The target is a DUF1896 family protein from Muribaculaceae.

Target sequence: MKNTPDAYERYLSTYLSNNNYPEAEDLSFITARADQAYDVFCEARRGGVDVSTAEELALIALMQGYQGESFDDLVREILFDYCPEEGYDFFISDMEDRLEDYREQYSPDKYPPYSAEYEAFKTELLGVIDDYFTTYLPTE

Starting binder sequence: PNVEEFIKFLSSVILDFAKTNPEGAEELFEEISEIIEEIISNPDLSEDEIVKKLFKIFKIYMKYEKQQ

A model of the two together, with the target as the first chain:
């Protein structure tokens, strides 16, 4: 789809209406959420992420709380910088012993995107995943 | 990581890379060929040693993938 604020508004609005969510009538909420998704898209693109992957990241932010971002989705978002998509399931499986406690802690209700709690949780999880790859790929 | 599964993963992503970037794949194969030879020529390598070499191959692959 087009990766613009208007396109994200239409996508979210249509989803909420089709599933009878009361937020379908809340234009301020829809606009704010669409602008957040567009910021995610633009930031990913500035970081060199391809259009398709940047769109996936934006849609995750757009649909927060309605389709449920899983813990594995969050890990996959972080893994983007460490391996190709084909490797996500392999590395998640191989590092599960390191992820287990974080998987048990995570819930979208406790860690809404762009909250301080979410950013702190994501930062800790990033550290765990980075340590895994640094264990096998020391740079120095 | 399991050696057999890691080899399957690396083979898959390197073959996919070669389909989309044949010239880059030639450079990639040249750069990893010594590591592959080390694995094949040394049948007494432990699983840990093999895994470390496979991660070196993965690091080189990621370098070429990022340039794509």
């Amino acid at each position: 789809m087009k990766n613009t604020p208007d396109a994200y508004e239409r996508y979210l609005s249509t989803y909420l209406s089709n599933n009878n969510y009361p937020e379908a009538e809340d234009l301020s909420f829809i606009t704010a959420r669409a602008d957040q998704a567009y910021d995610v898209f633009c930031e990913a693109r500035r970081g060199g992420v391809d259009v398709s992957t940047a769109e996936e990241l934006a849609l995750i932010a757009l649909m927060q709380g309605y389709q449920g971002e899983s813990f594995d989705d969050l890990v996959r978002e972080i893994l983007f910088d460490y391996c190709p998509e084909e490797g996500y399931d392999f590395f998640i499986s191989d590092m599960e012993d390191r992820l287990e406690d974080y998987r048990e802690q995570y819930s979208p209700d406790k860690y809404p995107p762009y909250s301080a709690e979410y950013e702190a949780f994501k930062t800790e999880l990033l550290g765990v995943i980075d340590d895994y790859f640094t264990t096998y790929l020391p740079t120095e | 990581p399991n050696v057999e599964e890691f080899i399957k993963f690396l083979s898959s992503v390197i073959l996919d890379f070669a389909k989309t970037n044949p010239e880059g794949a030639e450079e990639l194969f040249e750069e990893i060929s010594e590591i592959i030879e080390e694995i094949i020529s040394n049948p007494d390598l432990s699983e840990d040693e093999i895994v470390k070499k496979l991660f070196k191959i993965f690091k080189i692959y990621m370098k070429y993938e990022k340039q794509q």

Nothing here is measured in a laboratory: every structure and outcome is a computed prediction.

The first candidate introduces F58P into the starting design, which serves as the template, meaning the best design so far. Binder F58, in helix 3, rests against target C83, P84 and F91. As long as F58P is included, the binder is expected to fall far short of the template. No reliable bound arrangement emerges. Proline lacks the backbone NH that a helix needs for hydrogen bonding, so it probably distorts helix 3 where it meets the target.

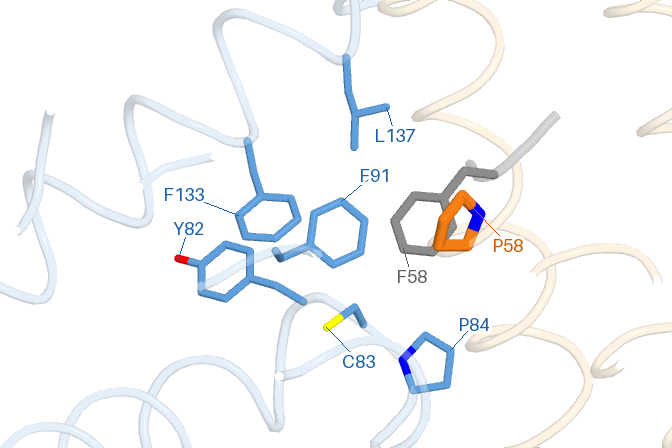
F58P near target C83, P84 and F91, with the old side chain in gray, the new one in orange and target residues in blue. Here and below, any dashes link polar atoms that lie close in one sampled model; the text goes by what most predictions agree on, which may be fewer bonds.

The next substitution is F55L. Binder F55, about a turn earlier in helix 3, sits among target F91, Y132, Y136 and L137. In this mutant, predicted binding is greatly diminished relative to the template, and the binder's placement becomes uncertain. Leucine is still hydrophobic, so this largely aromatic patch seems to need the size and flat face of a ring as well.

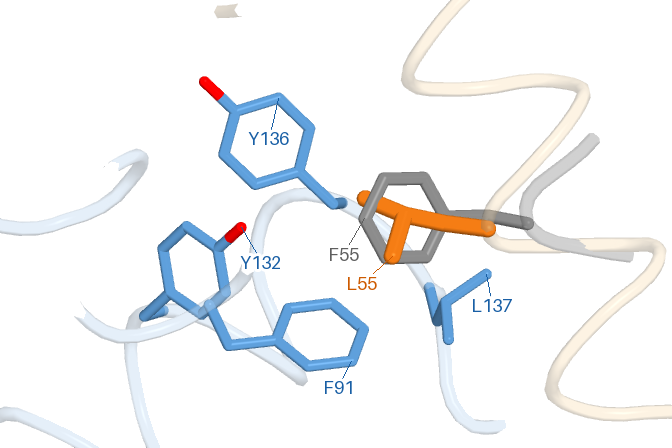
F55L beside target F91, Y132, Y136 and L137.

Two changes are now made together: E5L/F55P. Binder E5, in helix 1, lies against target F90, while binder F55 meets the patch around target Y132 and Y136. The predicted outcome is a steep decline from the template, with no dependable structure to inspect. Trading a contacting ring for a helix breaker is the likelier cause, although this pair alone cannot separate the substitutions.

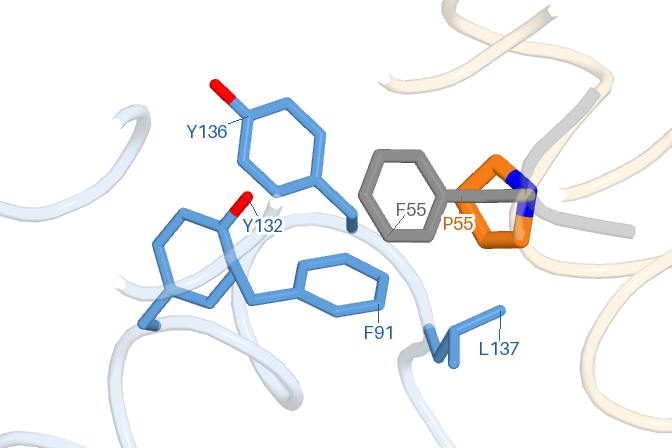
F55P laid onto the earlier design's pose, with target F91, Y132, Y136 and L137.

M62Q moves farther along helix 3, where the binder's methionine touches the target's loop residues C83 and P84. The binder with M62Q is predicted to underperform the template. The glutamine's contacts cannot be assigned with confidence. It has roughly methionine's length but ends in a polar amide, which is probably a poorer partner for cysteine and proline than a flexible thioether.

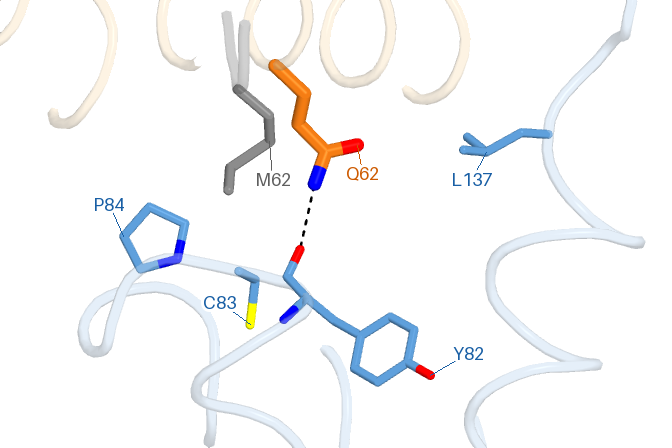
M62Q beside target Y82, C83, P84 and L137.

F9Y/F58Y adds a hydroxyl to each of two binder rings. F9, in helix 1, contacts target P84, E86, G87 and F91, and binder F58 contacts target C83, P84 and F91. With the template as the baseline, the pair sharply lowers predicted affinity. The complex is too uncertain to interpret. Either hydroxyl might crowd its neighbors or be buried without a hydrogen-bond partner.

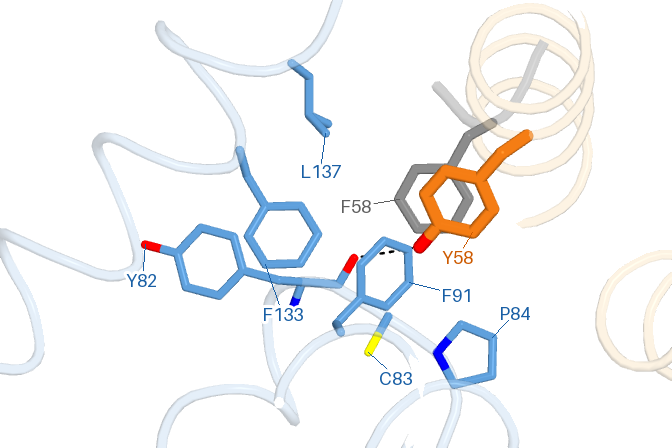
F58Y near target Y82, C83, P84 and F91.

F55I places a branched aliphatic side chain where the binder's phenylalanine meets target F91, Y132, Y136 and L137. Introduced into the template, it leaves predicted affinity severely compromised, and no convincing binding mode is found. Isoleucine fares like leucine, which strengthens the inference that hydrophobicity alone cannot replace this ring.

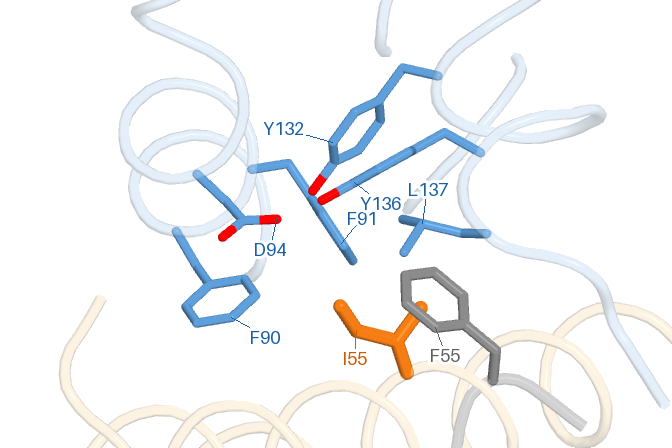
F55I among target F90, F91, Y132, Y136 and L137.

F6W enlarges a ring in the binder's helix 1 that leans on target F90. With F6W included, the binder is expected to track the template closely. The tryptophan keeps target F90 and also reaches F91. Elsewhere, binder P1 and F9 pick up target F90, and binder F55 picks up target F133, but binder F9 loses target E86 and binder F55 loses target L137. The gains and losses may cancel, and the substitution is not carried forward.

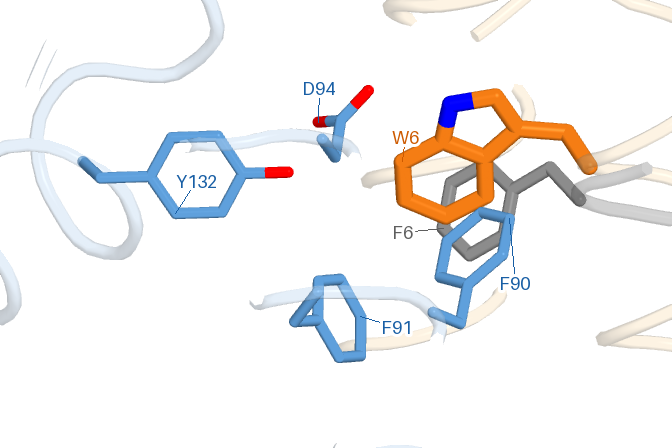
F6W beside target F90, F91, D94 and Y132.

F55E puts an acid in place of the binder ring that contacts target F91, Y132, Y136 and L137. For this mutant, computed binding drops far below the template's, and the new contacts are unresolved. A carboxylate is costly to strip of water, and these target residues offer no positive charge in return. That penalty probably adds to the loss of the ring.

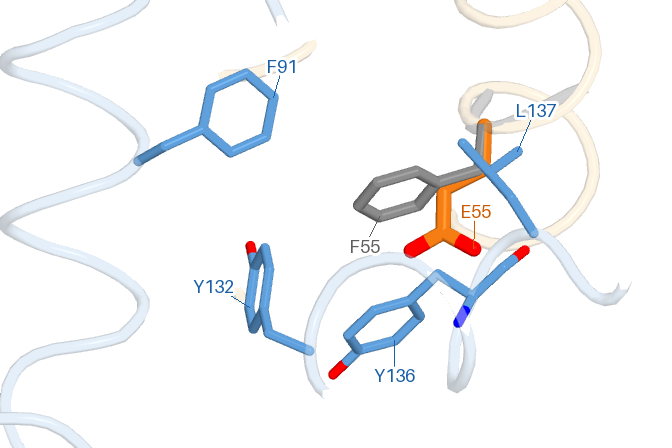
F55E laid onto the earlier design's pose, near target F91, Y132, Y136 and L137.

The next change to the binder is K59L, at a helix 3 lysine that lies against target L137. The predicted result is a decline from the template. No trustworthy geometry is available, and the old contact does not explain the loss, since leucine against leucine looks reasonable. Lysine may suit a partly exposed position, with its carbon chain touching the target and its charge in water.

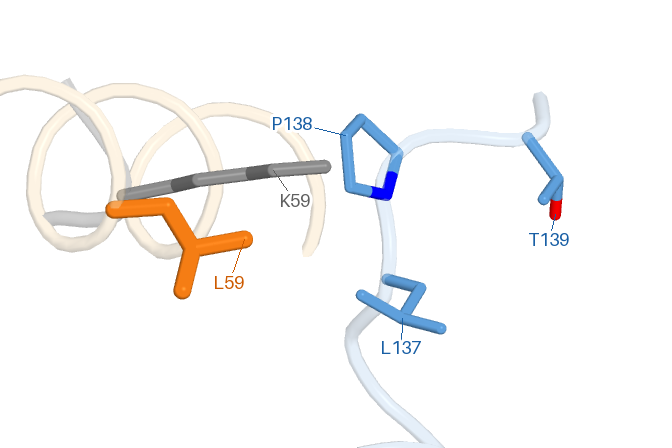
K59L near target L137, P138 and T139.

F6Y adds a hydroxyl to the binder ring that rests on target F90. The binder with F6Y is predicted to trail the template by a wide margin, and it cannot be placed reliably on the target. Because the larger tryptophan is tolerated, bulk alone is an unlikely explanation. The hydroxyl at the ring's tip may instead point into a spot that cannot accommodate it.

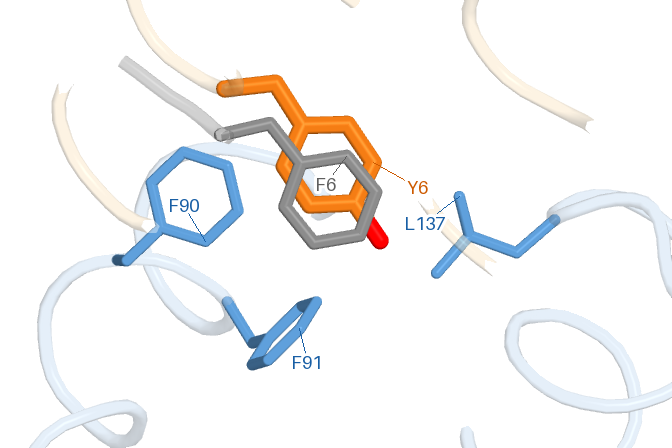
F6Y beside target F90, F91 and L137.

F6Y/F9G alters two rings in helix 1 of the binder: F6, which touches target F90, and F9, which lies over target P84, E86, G87 and F91. Against the template, the pair greatly reduces computed affinity and leaves the bound structure in doubt. Glycine removes the side chain and tends to loosen helices. However, F6Y alone already causes a large drop, so the cost of F9G cannot be read from this candidate.

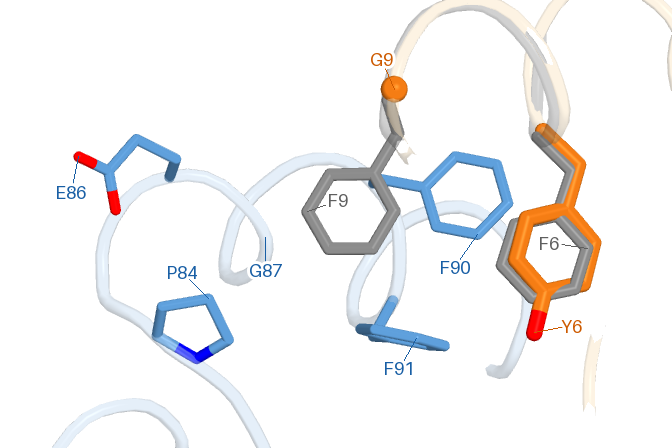
F6Y/F9G laid onto the earlier design's pose, with target P84, E86, G87, F90 and F91.

E5L now appears alone, replacing the binder glutamate that lies against target F90. Introduced into the template, it leaves predicted affinity about the same. The leucine still touches target F90, while binder P1 loses its contact with target D94. Either side chain can apparently supply enough carbon surface here, which points to proline as the cause of the E5L/F55P decline. The template keeps its glutamate.

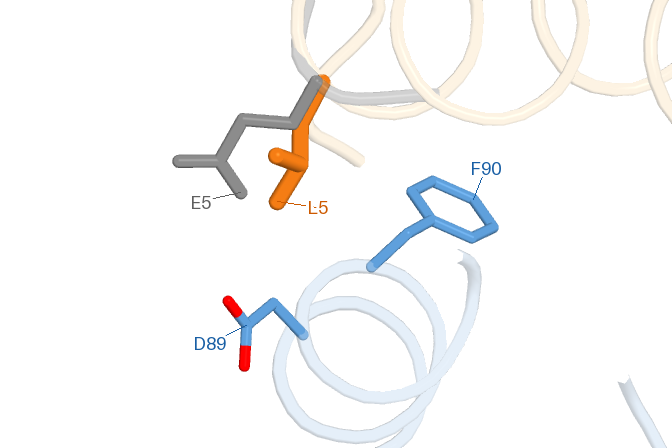
E5L near target D89 and F90, with the old binder laid onto the new pose.

F9Y is also tried singly, at the binder ring spanning target P84, E86, G87 and F91. As long as it carries F9Y, the binder is expected to underperform the template. The tyrosine's placement is uncertain, but a close fit against proline and glycine may leave little room for a hydroxyl. The decline is smaller than with F9Y/F58Y, suggesting that F58Y adds a penalty in that pair.

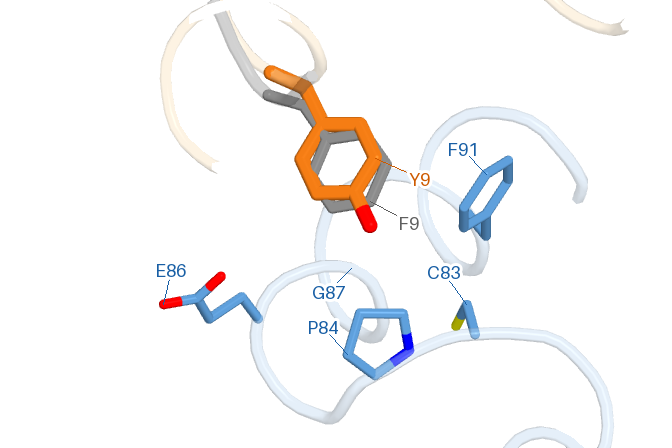
F9Y beside target C83, P84, E86, G87 and F91.

N2D/K52R changes two more binder positions. N2, in the opening loop, only grazes target D94, and binder K52, in helix 3, has no persistent target contact. In this mutant, predicted binding is enhanced over the template. Binder D2 merely brushes target F90 and D94, whereas binder R52 forms a hydrogen bond to the backbone of target T135. Arginine's reach and multiple hydrogen-bond donors offer a plausible explanation, but neither substitution is tested alone, so the gain belongs to the pair. Both enter the template.

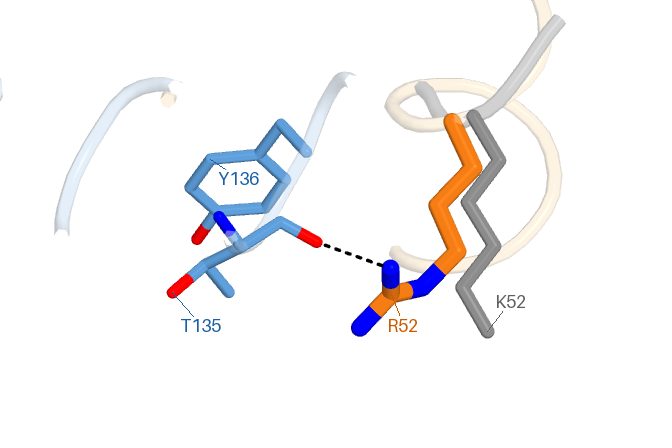
K52R beside target T135 and Y136.

A change is made to this updated binder: K66R, at a lysine near the end of helix 3 that makes no lasting contact with the target. The predicted outcome is an improvement on the template. Binder R66 donates a hydrogen bond to the backbone of target F80. Its guanidinium group probably reaches a carbonyl that lysine does not hold steadily, extending the interface along the helix. K66R joins the template.

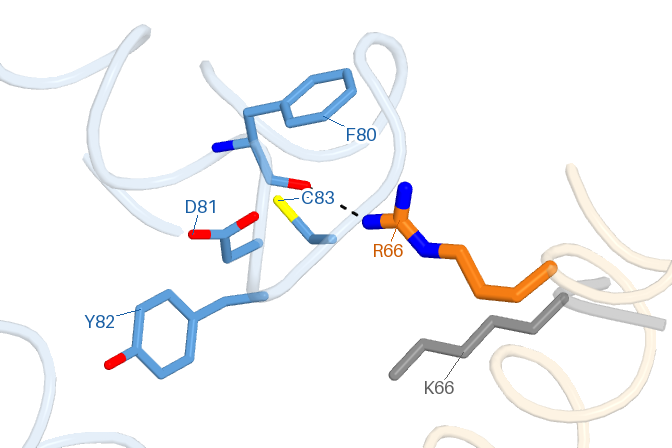
K66R near target F80, D81, Y82 and C83.

F58L puts a smaller hydrophobic side chain where the binder's ring meets target C83, P84 and F91. The binder with F58L is predicted to outbind the template. The leucine retains target C83 and F91 but gives up P84. In helix 1, binder F6 gains target F91, binder V13 gains target P84, and binder F9 exchanges target E86 for F90. The smaller residue may let helix 1 settle more closely onto the target, without proline's backbone strain or tyrosine's hydroxyl. F58L is kept.

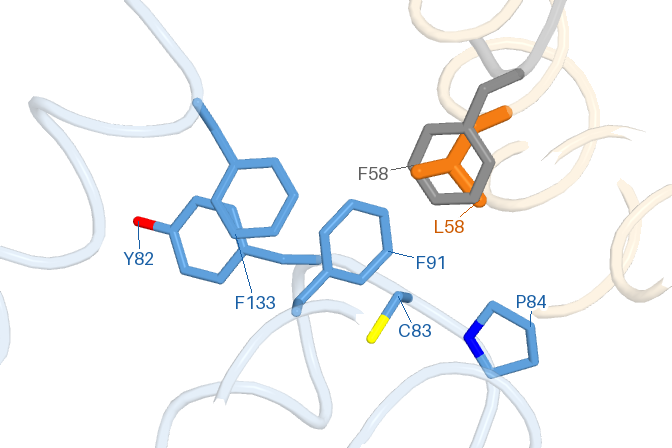
F58L among target Y82, C83, P84, F91 and F133.

The best design overall is therefore N2D/K52R/F58L/K66R. It is predicted to bind far better than the starting design, and its interface is modelled with confidence.

Final binder sequence: PDVEEFIKFLSSVILDFAKTNPEGAEELFEEISEIIEEIISNPDLSEDEIVRKLFKILKIYMKYERQQ

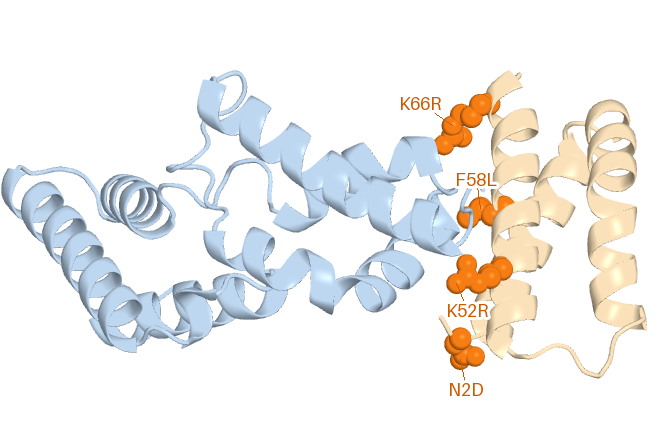
The whole final complex, with the target in pale blue, the binder in pale orange and the side chains changed by N2D/K52R/F58L/K66R as orange spheres.

For this target, the predictions favor a hydrophobic face, built from binder helices 1 and 3, covering target C83, P84, F90, F91 and the patch from Y132 to L137. Binder position 55 does best with phenylalanine, since leucine, isoleucine and glutamate all fare much worse. Binder position 58 also touches target F91, yet prefers leucine to phenylalanine, so side-chain size has to be judged site by site. Elsewhere on the binder, position 9 favors phenylalanine over tyrosine, position 6 accepts phenylalanine or tryptophan, and position 62 favors methionine over glutamine.

Around that face, the predictions favor arginines that reach the target's backbone: binder R66 to target F80, and binder R52, tested only alongside D2, to target T135. Binder position 59 does better with lysine than leucine, while position 5 takes glutamate or leucine about equally. The predictions argue against proline within helix 3, against tyrosine in place of the contacting phenylalanines at binder positions 6, 9 and probably 58, and against polar or charged groups at binder positions 55 and 62.